# An antibody Fv against a DNA polymerase beta-like domain

The target was a DNA polymerase beta-like N-terminal domain-containing protein from a Dehalococcoidia bacterium.

Target sequence: MVSNKEIAELFDSMASLLEIKGDSIFKIRAYRRAARIIEQLPTPLEQAIKDGVNLMSIPGIGKAISNKIEEMVSTGKVATYERLKGELSPRNL

Starting Fv, numbered sequentially along each chain: VH: QVQLQQPGAELVKPGASVKMSCKASGYTFTRNTMTWVKQRPGQGLEWIGDIYTKQSSTNYNEKFKSKATLTVDTSSSTAYMQLRSLTSEDSAVYYCARPGSYGFSSGGAMAYWGQGTSVTVSS VL: DIVLTQSPVSLAVSLGQRATISCRASESVRWLMYDALYWYQQKPGQAPKLLIYRASNLASGIPARFSGSGSRTDFTLTIHPVEADDVATYYCQQNGRLPYTFGGGTKLEIK

Computed backbone of the complex, before any changes:
Amino acid sequence: MVSNKEIAELFDSMASLLEIKGDSIFKIRAYRRAARIIEQLPTPLEQAIKDGVNLMSIPGIGKAISNKIEEMVSTGKVATYERLKGELSPRNL
Amino acid sequence: QVQLQQPGAELVKPGASVKMSCKASGYTFTRNTMTWVKQRPGQGLEWIGDIYTKQSSTNYNEKFKSKATLTVDTSSSTAYMQLRSLTSEDSAVYYCARPGSYGFSSGGAMAYWGQGTSVTVSS
Amino acid sequence: DIVLTQSPVSLAVSLGQRATISCRASESVRWLMYDALYWYQQKPGQAPKLLIYRASNLASGIPARFSGSGSRTDFTLTIHPVEADDVATYYCQQNGRLPYTFGGGTKLEIK
């Protein structure tokens, strides 16, 4: 079962990669905020998804972030993260 | 029972296209990735790309970006790969595969595989 | 692209003995908190079969005589004791960085 800590680290890592690329500060901040919210949730997101909870009901979790959480839980990878990581050298990380 | 059913063989002419299917059963199709892998004798295995079926989100190996198109039909629980402008180098076995239960625990390891479709490109 | 170099290309091992197969990555295969390195077994005419995920975790239904070890760039698949059913080609695979890549394969035979 993926932990909320692992999901939060995904968003922190995506934010860090976007910072390296010089991407939108609003997108970077949204991912950082999502990571902090996820870390503090009392209920595992994997269980919430299995229970049919609408993740967008969580303040600060929009559609794009909700979709990425579900993708991570379901598949173990997130296409956006894979593309960002593939565009950058491991040394820049 | 997770099952991925692929047609066994396709015989096609150079320059043509082929669209092959991977029909899934025994799991929730819309919450998983479908991965496609090419195997030529003597050249080993090559990752072509994958598609997350809920959003049709794709990642392609750049080597195959102009060759392959991945799609899904959620109503039939079927993933498709179309290969275009076929040459003899496209003659291979093509597998579809997906991660095991809770793909995150395996890191997206391909726990389930179809039997493969053998594509032969000949004049 | 991360190149996975397997060695040896082939090996012959007596029944009951240890087989050791190496996979060396040209760059780290780390993905977030784990090494994204996988081992597959393939017999002629069959699809690959997952043996080991995340470098060292035994896949469901795989006998405990298979084990994986290593980290970042250097990985090993060990089979001990080797049985007749283990005659196959073994591939390592990484999904830590796009594009995902496979090793060239190691053919195991019984001598």
């Amino acid at each position: 079962m993926v932990s909320n800590k692992e999901i939060a680290e995904l968003f922190d890592s995506m934010a860090s990669l976007l910072e390296i690329k010089g991407d939108s500060i609003f997108k970077i901040r949204a991912y950082r905020r999502a990571a902090r919210i996820i870390e503090q949730l009392p209920t595992p997101l994997e269980q919430a998804i299995k229970d049919g909870v609408n993740l967008m009901s969580i303040p600060g979790i929009g559609k794009a972030i909700s979709n990425k959480i579900e993708e991570m839980v379901s598949t173990g990878k997130v296409a956006t993260y894979e593309r960002l990581k593939g565009e950058l050298s491991p040394r820049n990380l | 029972q997770v099952q991925l059913q692929q047609p066994g063989a396709e015989l096609v002419k150079p320059g043509a296209s082929v669209k092959m299917s991977c029909k899934a059963s025994g799991y929730t199709f819309t919450r998983n990735t479908m991965t496609w892998v090419k195997q030529r004798p003597g050249q080993g295995l090559e990752w072509i790309g994958d598609i997350y079926t809920k959003q049709s989100s794709t990642n392609y190996n750049e080597k195959f970006k102009s060759k392959a198109t991945l799609t899904v039909d959620t109503s039939s629980s079927t993933a498709y790969m179309q290969l275009r402008s076929l040459t003899s180098e496209d003659s291979a076995v093509y597998y579809c595969a997906r991660p095991g239960s809770y793909g995150f625990s395996s890191g997206g390891a391909m726990a389930y595989w179809g039997q493969g479709t053998s594509v032969t490109v000949s004049s | 692209d991360i190149v996975l170099t397997q060695s040896p290309v082939s090996l012959a091992v007596s029944l009951g003995q240890r087989a050791t197969i190496s996979c060396r990555a040209s760059e780290s295969v780390r993905w977030l908190m784990y090494d994204a390195l996988y081992w597959y077994q393939q017999k002629p005419g069959q699809a690959p079969k997952l043996l080991i995920y995340r470098a060292s975790n035994l896949a469901s239904g795989i006998p405990a005589r298979f084990s994986g070890s290593g980290s970042r760039t250097d990985f090993t698949l060990t089979i001990h004791p080797v049985e007749a059913d283990d005659v196959a080609t073994y591939y390592c695979q990484q999904n830590g960085r796009l594009p995902y890549t496979f090793g060239g394969g190691t053919k195991l035979e019984i001598k």

All the structures and binding effects described here were computed, and none was measured.

## The two chains around target K77 and R83

Step 1 combined VH N59D/VL N95L. VH N59 had rested on target A79 and hydrogen-bonded to R83, while VL N95 lay against target K77 and bonded to it through both backbone and side chain. My guess from the prediction was that the pair greatly weakened binding, and it was dropped. The variant could not be placed reliably on the target. Leucine cannot reproduce an amide's hydrogen bonds, which may have mattered, but either substitution could have been responsible.

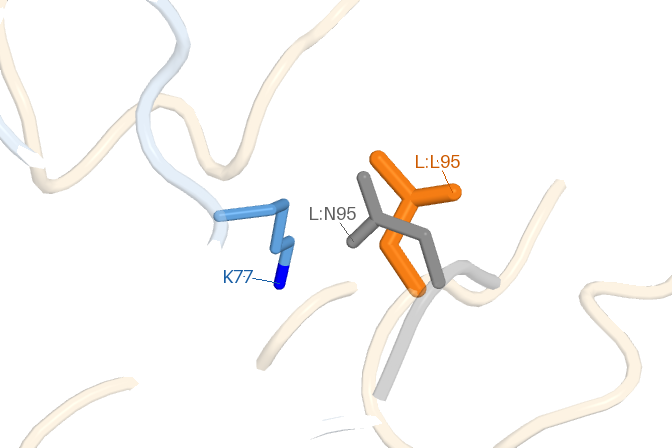
VL N95L overlaid on the earlier pose, with the old side chain gray, the new one orange and target K77 blue. Throughout, dashed lines are the polar contacts of just the one model drawn; the text goes by what most predictions agree on, which may be fewer bonds.

Step 2 made VH N32S, at a CDR-H1 residue that only grazed target S74 and T75. My read of the model was a probable gain in affinity, and this became the best design so far. The serine just brushed target T75. Elsewhere, VH F104 gained packing against target V73 and VL L32 lost it against target Y81. Perhaps the smaller side chain let neighbouring loops settle differently, since its own contacts explained little.

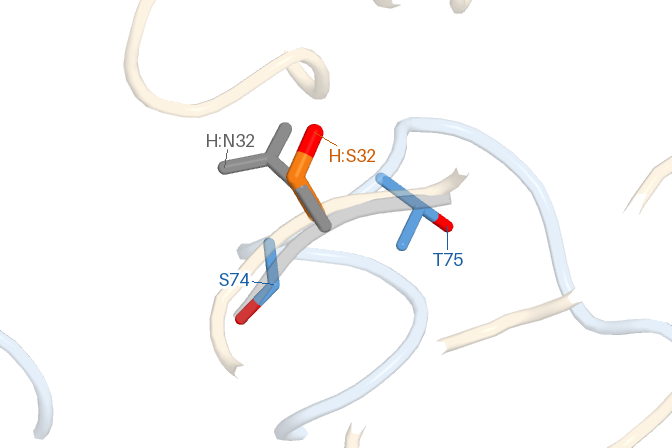
VH N32S beside target S74 and T75.

Step 3 tried VH T58A in CDR-H2, where the threonine's backbone had hydrogen-bonded to target R83. The substitution yielded a much looser predicted binder and was set aside. No dependable pose emerged. Alanine retains the same backbone groups, so I suspected that the lost hydroxyl had helped hold the loop in shape.

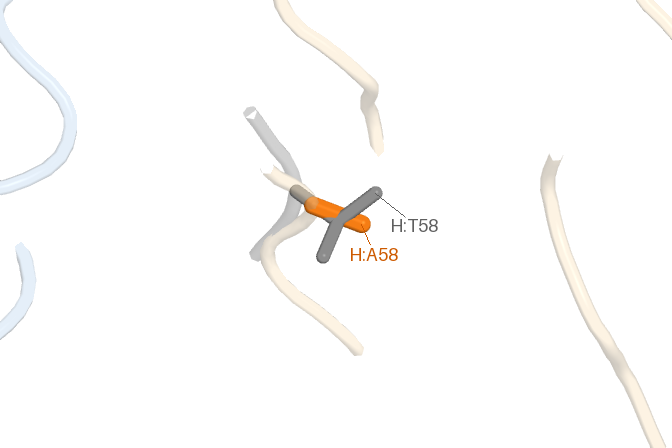
VH T58A, with no target residue near enough to be drawn.

## CDR-H1 and CDR-L1

Step 4 paired VH R31N/VL L32Y. By then VH R31 only skimmed target I49 and S74, and VL L32 sat against target L10. The model expected binding to fall sharply, so neither was kept. The asparagine grazed target S74, while the tyrosine lay on target E9 and hydrogen-bonded to the backbone of E6. VL W31 traded target M72 for L10, and VL L98 lost its packing with target R83. The bulkier ring may have displaced the light chain at a cost that its new hydrogen bond could not repay, though it was not tested alone.

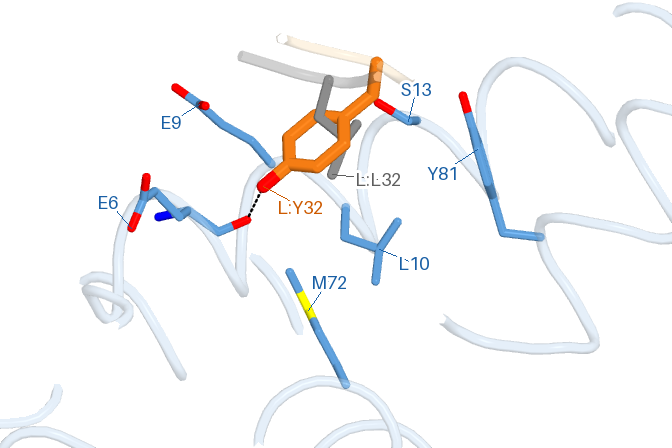
VL L32Y among target E6, E9, L10, S13, M72 and Y81.

Step 5 made VH R31K/VL M33S, replacing the same lightly engaged arginine and a methionine that lay across target K5 and E6. Against the best design so far, the predicted hold was firmer, and both substitutions were carried forward. The lysine merely brushed target S74, as the serine did target E6 and E9. However, VL W31 gained packing with target L10, and VL R97 with target K85. A small polar residue plausibly suited that charged patch better than methionine, although the lysine could have shared the credit.

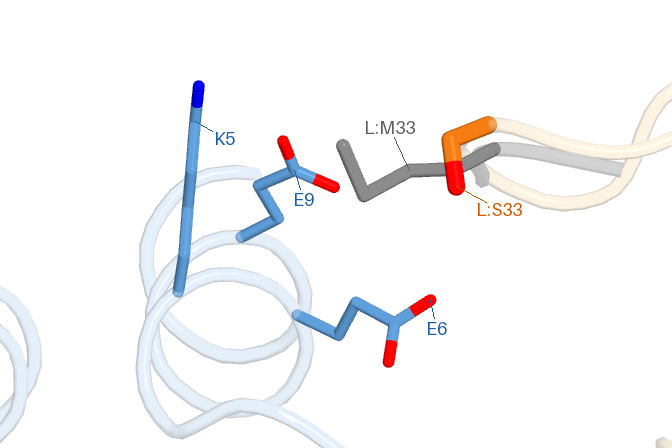
VL M33S near target K5, E6 and E9.

## CDR-H2 and the base of CDR-H3

Step 6 introduced VH S57D/P99T. The serine had made only glancing contact with target A79, and the proline with target T75. Going by the calculation, my guess was that the pair strengthened binding, and both joined the best design so far. VH D57 settled against target A79 and formed a salt bridge with R83, despite the like charge of target E71 nearby. VH T99 grazed target S74 and T75, and VH N59 lost a hydrogen bond to the backbone of target A79. The salt bridge seemed the likeliest reason, but removing a proline might also have relaxed CDR-H3.

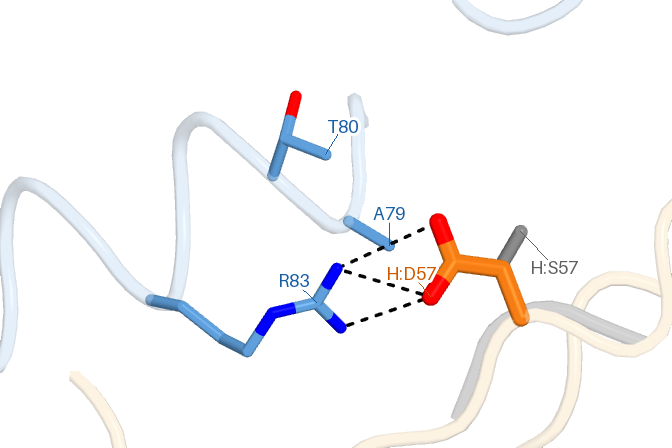
VH S57D with target A79, T80 and R83.

Step 7 tried VH K31Q/T99L, at two residues on the fringe of target S74 and T75. I read the prediction as probably no real difference, and the design stayed as it was. The glutamine kept the same faint contacts, and the leucine skimmed target T75 and K77. VH N59 regained its bond to target A79, while VH G107 and VL Y34 lost theirs to target K77 and VL W31 came off target L10. These shifts may have offset one another or simply mattered little.

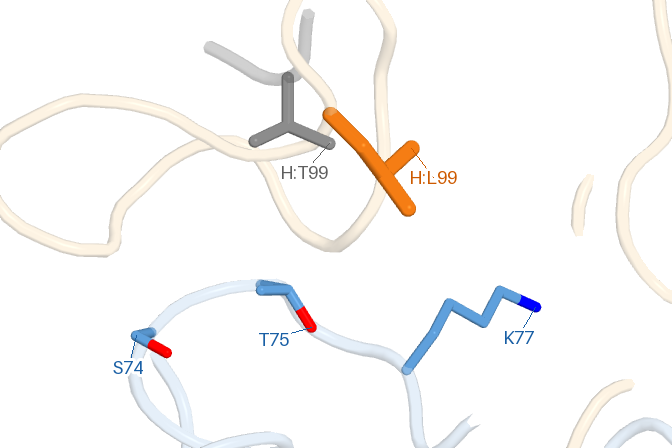
VH T99L beside target S74, T75 and K77.

Step 8 made VH Q55T/T58S. The glutamine had scarcely reached target N67 and E71, and the threonine supplied the backbone bond to target R83. The pair yielded a binder predicted to match the best design so far, and was not adopted. VH T55 made no lasting contact, and VH S58 preserved the backbone bond. That serine was tolerated where alanine was not fitted a structural role for the hydroxyl.

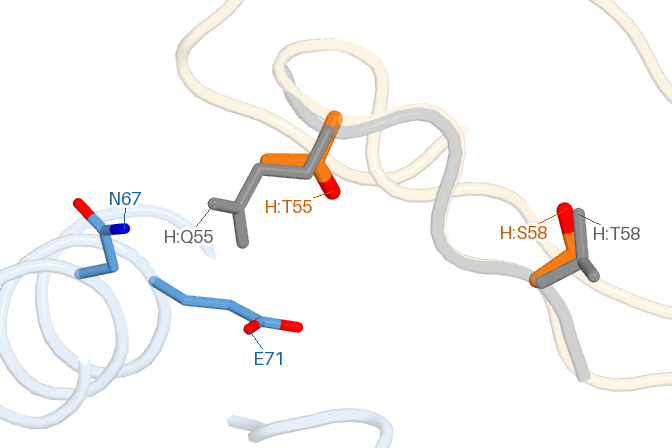
VH Q55T/T58S with target N67 and E71.

## The aromatic side chains and their neighbours

Step 9 combined VL R30E/Y100N. The arginine's backbone had hydrogen-bonded to target K85, and the tyrosine to target E82. The model expected a steep fall in binding, and the pair was discarded. With no trustworthy pose, I could only infer a cause: asparagine was probably too short to replace the tyrosine, and the charge reversal in CDR-L1 may have added to the cost.

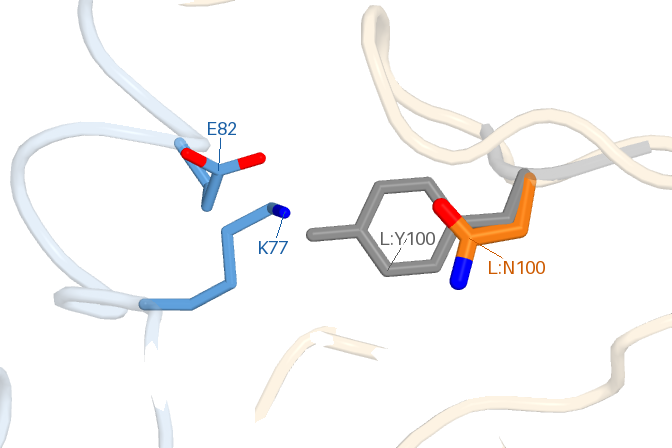
VL Y100N overlaid on the earlier pose, with target K77 and E82.

Step 10 paired VH Y102R/VL Y100S, replacing a tyrosine that grazed target E46 and K50 along with the one bonded to target E82. Compared with the best design so far, the computed grip was far looser, and neither was retained. The binding arrangement was again uncertain. Loss of VL Y100 was the common thread with the previous step, though the new arginine could not be cleared.

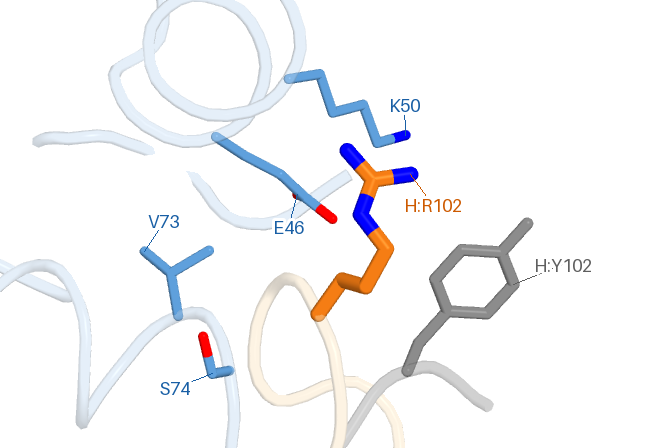
VH Y102R overlaid on the earlier pose, with target E46, K50, V73 and S74.

Step 11 made VH Y102N/S105D in CDR-H3, where the tyrosine lightly met target E46 and K50 and the serine brushed target V2. My guess from the modelling was that this weakened binding, and it was left behind. Neither new residue held a steady contact. VH S101 gained a backbone-to-backbone bond with target S74, but VH G107 lost its bond to target K77, and packing disappeared between VH T33 and target T75 and between VL W31 and target L10. This suggested that the altered loop had shifted the seating of the Fv.

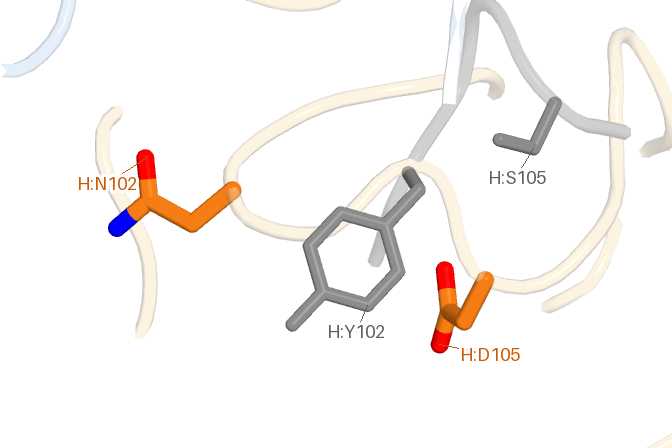
VH Y102N/S105D with the old binder laid onto the new pose and no target residue close enough to draw.

Step 12 tried VH Y52A/VL G96A. The tyrosine had lain against target E71 and T75, and the glycine's backbone bonded to target K85. My read was a probable large loss in predicted affinity, so the design was unchanged. VH A52 hardly reached target E71. VL A96 kept its backbone bond, but VL R30 lost its bond to target K85, VL R97 its packing there, and VL W31 its packing with target L10. Removing the ring probably left a gap, and the extra methyl in CDR-L3 may also have disturbed its neighbours.

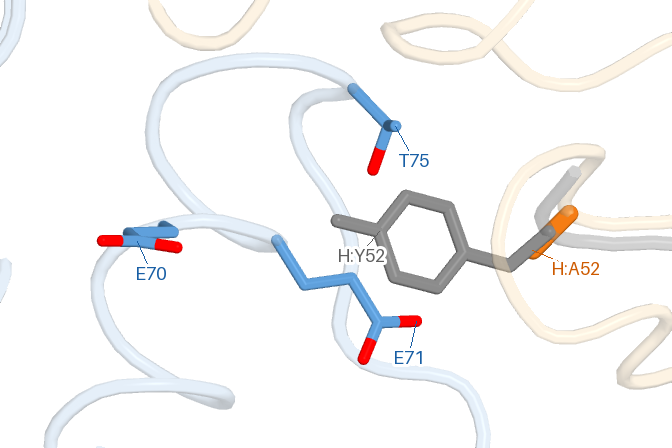
VH Y52A beside target E70, E71 and T75.

Step 13 combined VH F104V/VL Y100R. The phenylalanine had nestled among target V2, M72, V73 and G76, and the tyrosine bonded to target E82. Together the substitutions yielded a far looser binder in the model and were rejected. No reliable complex was available to inspect. Valine was probably too small for that nonpolar patch, and offering target E82 a positive charge did not rescue the pair.

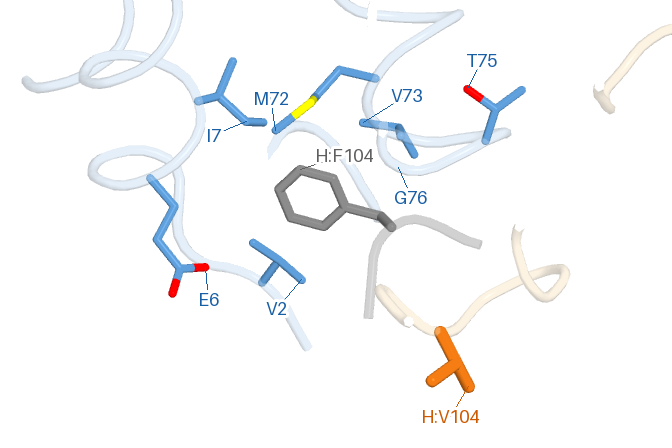
VH F104V overlaid on the earlier pose, with target V2, E6, I7, M72, V73, T75 and G76.

Step 14 made VH G103H, at a glycine that by then only skirted target S74, T75 and G76. The model expected binding to hold level, and the glycine stayed. The histidine made just a glancing contact with target E46, suggesting room for a side chain but little for it to do.

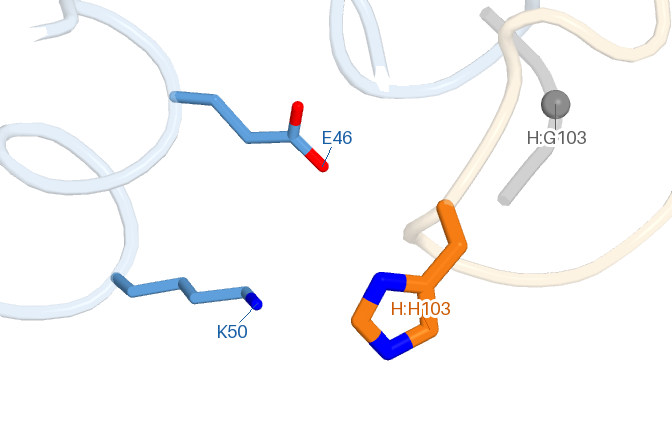
VH G103H near target E46 and K50, with the old binder laid onto the new pose.

Step 15 tried VH Y52L/Y102F, changing the tyrosine that covered target E71 and T75 and the one that brushed target E46 and K50. Judged against the best design so far, the predicted hold was much looser, and the pair was not kept. The variant had no convincing pose. Since phenylalanine removed only a hydroxyl from a peripheral residue, I suspected the lost ring at VH 52, without being able to separate the two.

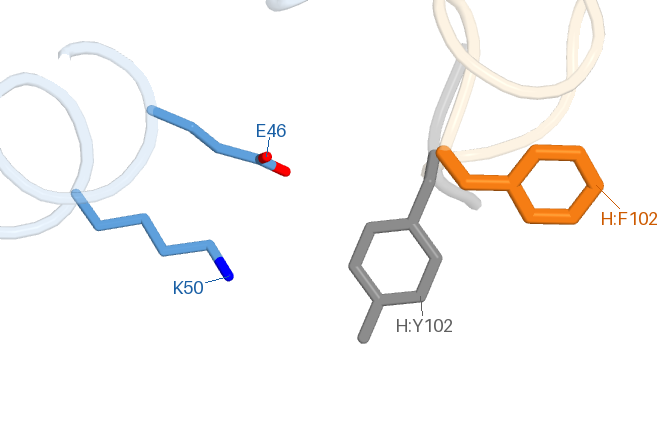
VH Y102F overlaid on the earlier pose, with target E46 and K50.

## The interface as a whole

The best design overall came from step 6 and carried VH R31K/N32S/S57D/P99T with VL M33S. It was predicted to bind far better than the start, through a confidently modelled interface.

Final sequence: VH: QVQLQQPGAELVKPGASVKMSCKASGYTFTKSTMTWVKQRPGQGLEWIGDIYTKQSDTNYNEKFKSKATLTVDTSSSTAYMQLRSLTSEDSAVYYCARTGSYGFSSGGAMAYWGQGTSVTVSS VL: DIVLTQSPVSLAVSLGQRATISCRASESVRWLSYDALYWYQQKPGQAPKLLIYRASNLASGIPARFSGSGSRTDFTLTIHPVEADDVATYYCQQNGRLPYTFGGGTKLEIK

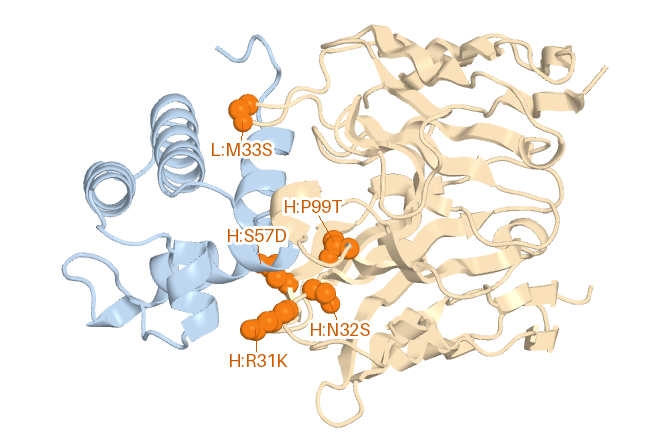
The final complex, with the target pale blue, the binder pale orange and the side chains that differ from the start as orange spheres.

The predictions favored an interface built around aromatics: VH Y52 on target E71 and T75, VH F104 in the nonpolar patch around target M72 and V73, and VL Y100 bonded to target E82. Every variant lacking one of these fared far worse, although each carried a second substitution. VL W31, never varied, spanned target L10, M72, K77, Y81 and E82.

Around these, the favored design offered hydrogen-bond partners to the target's basic residues: VL N95 and Y34 for K77, light-chain backbone for K85, and VH N59 for R83, which also paired with the acidic VH D57. The predictions also leaned toward a hydroxyl at VH 58 and small polar residues at VH 32 and VL 33. They argued against alanine at VH 58 and, on the weaker evidence of paired substitutions, against tyrosine at VL 32, leucine at VL 95 and replacing VH Y102, however slight its contacts looked.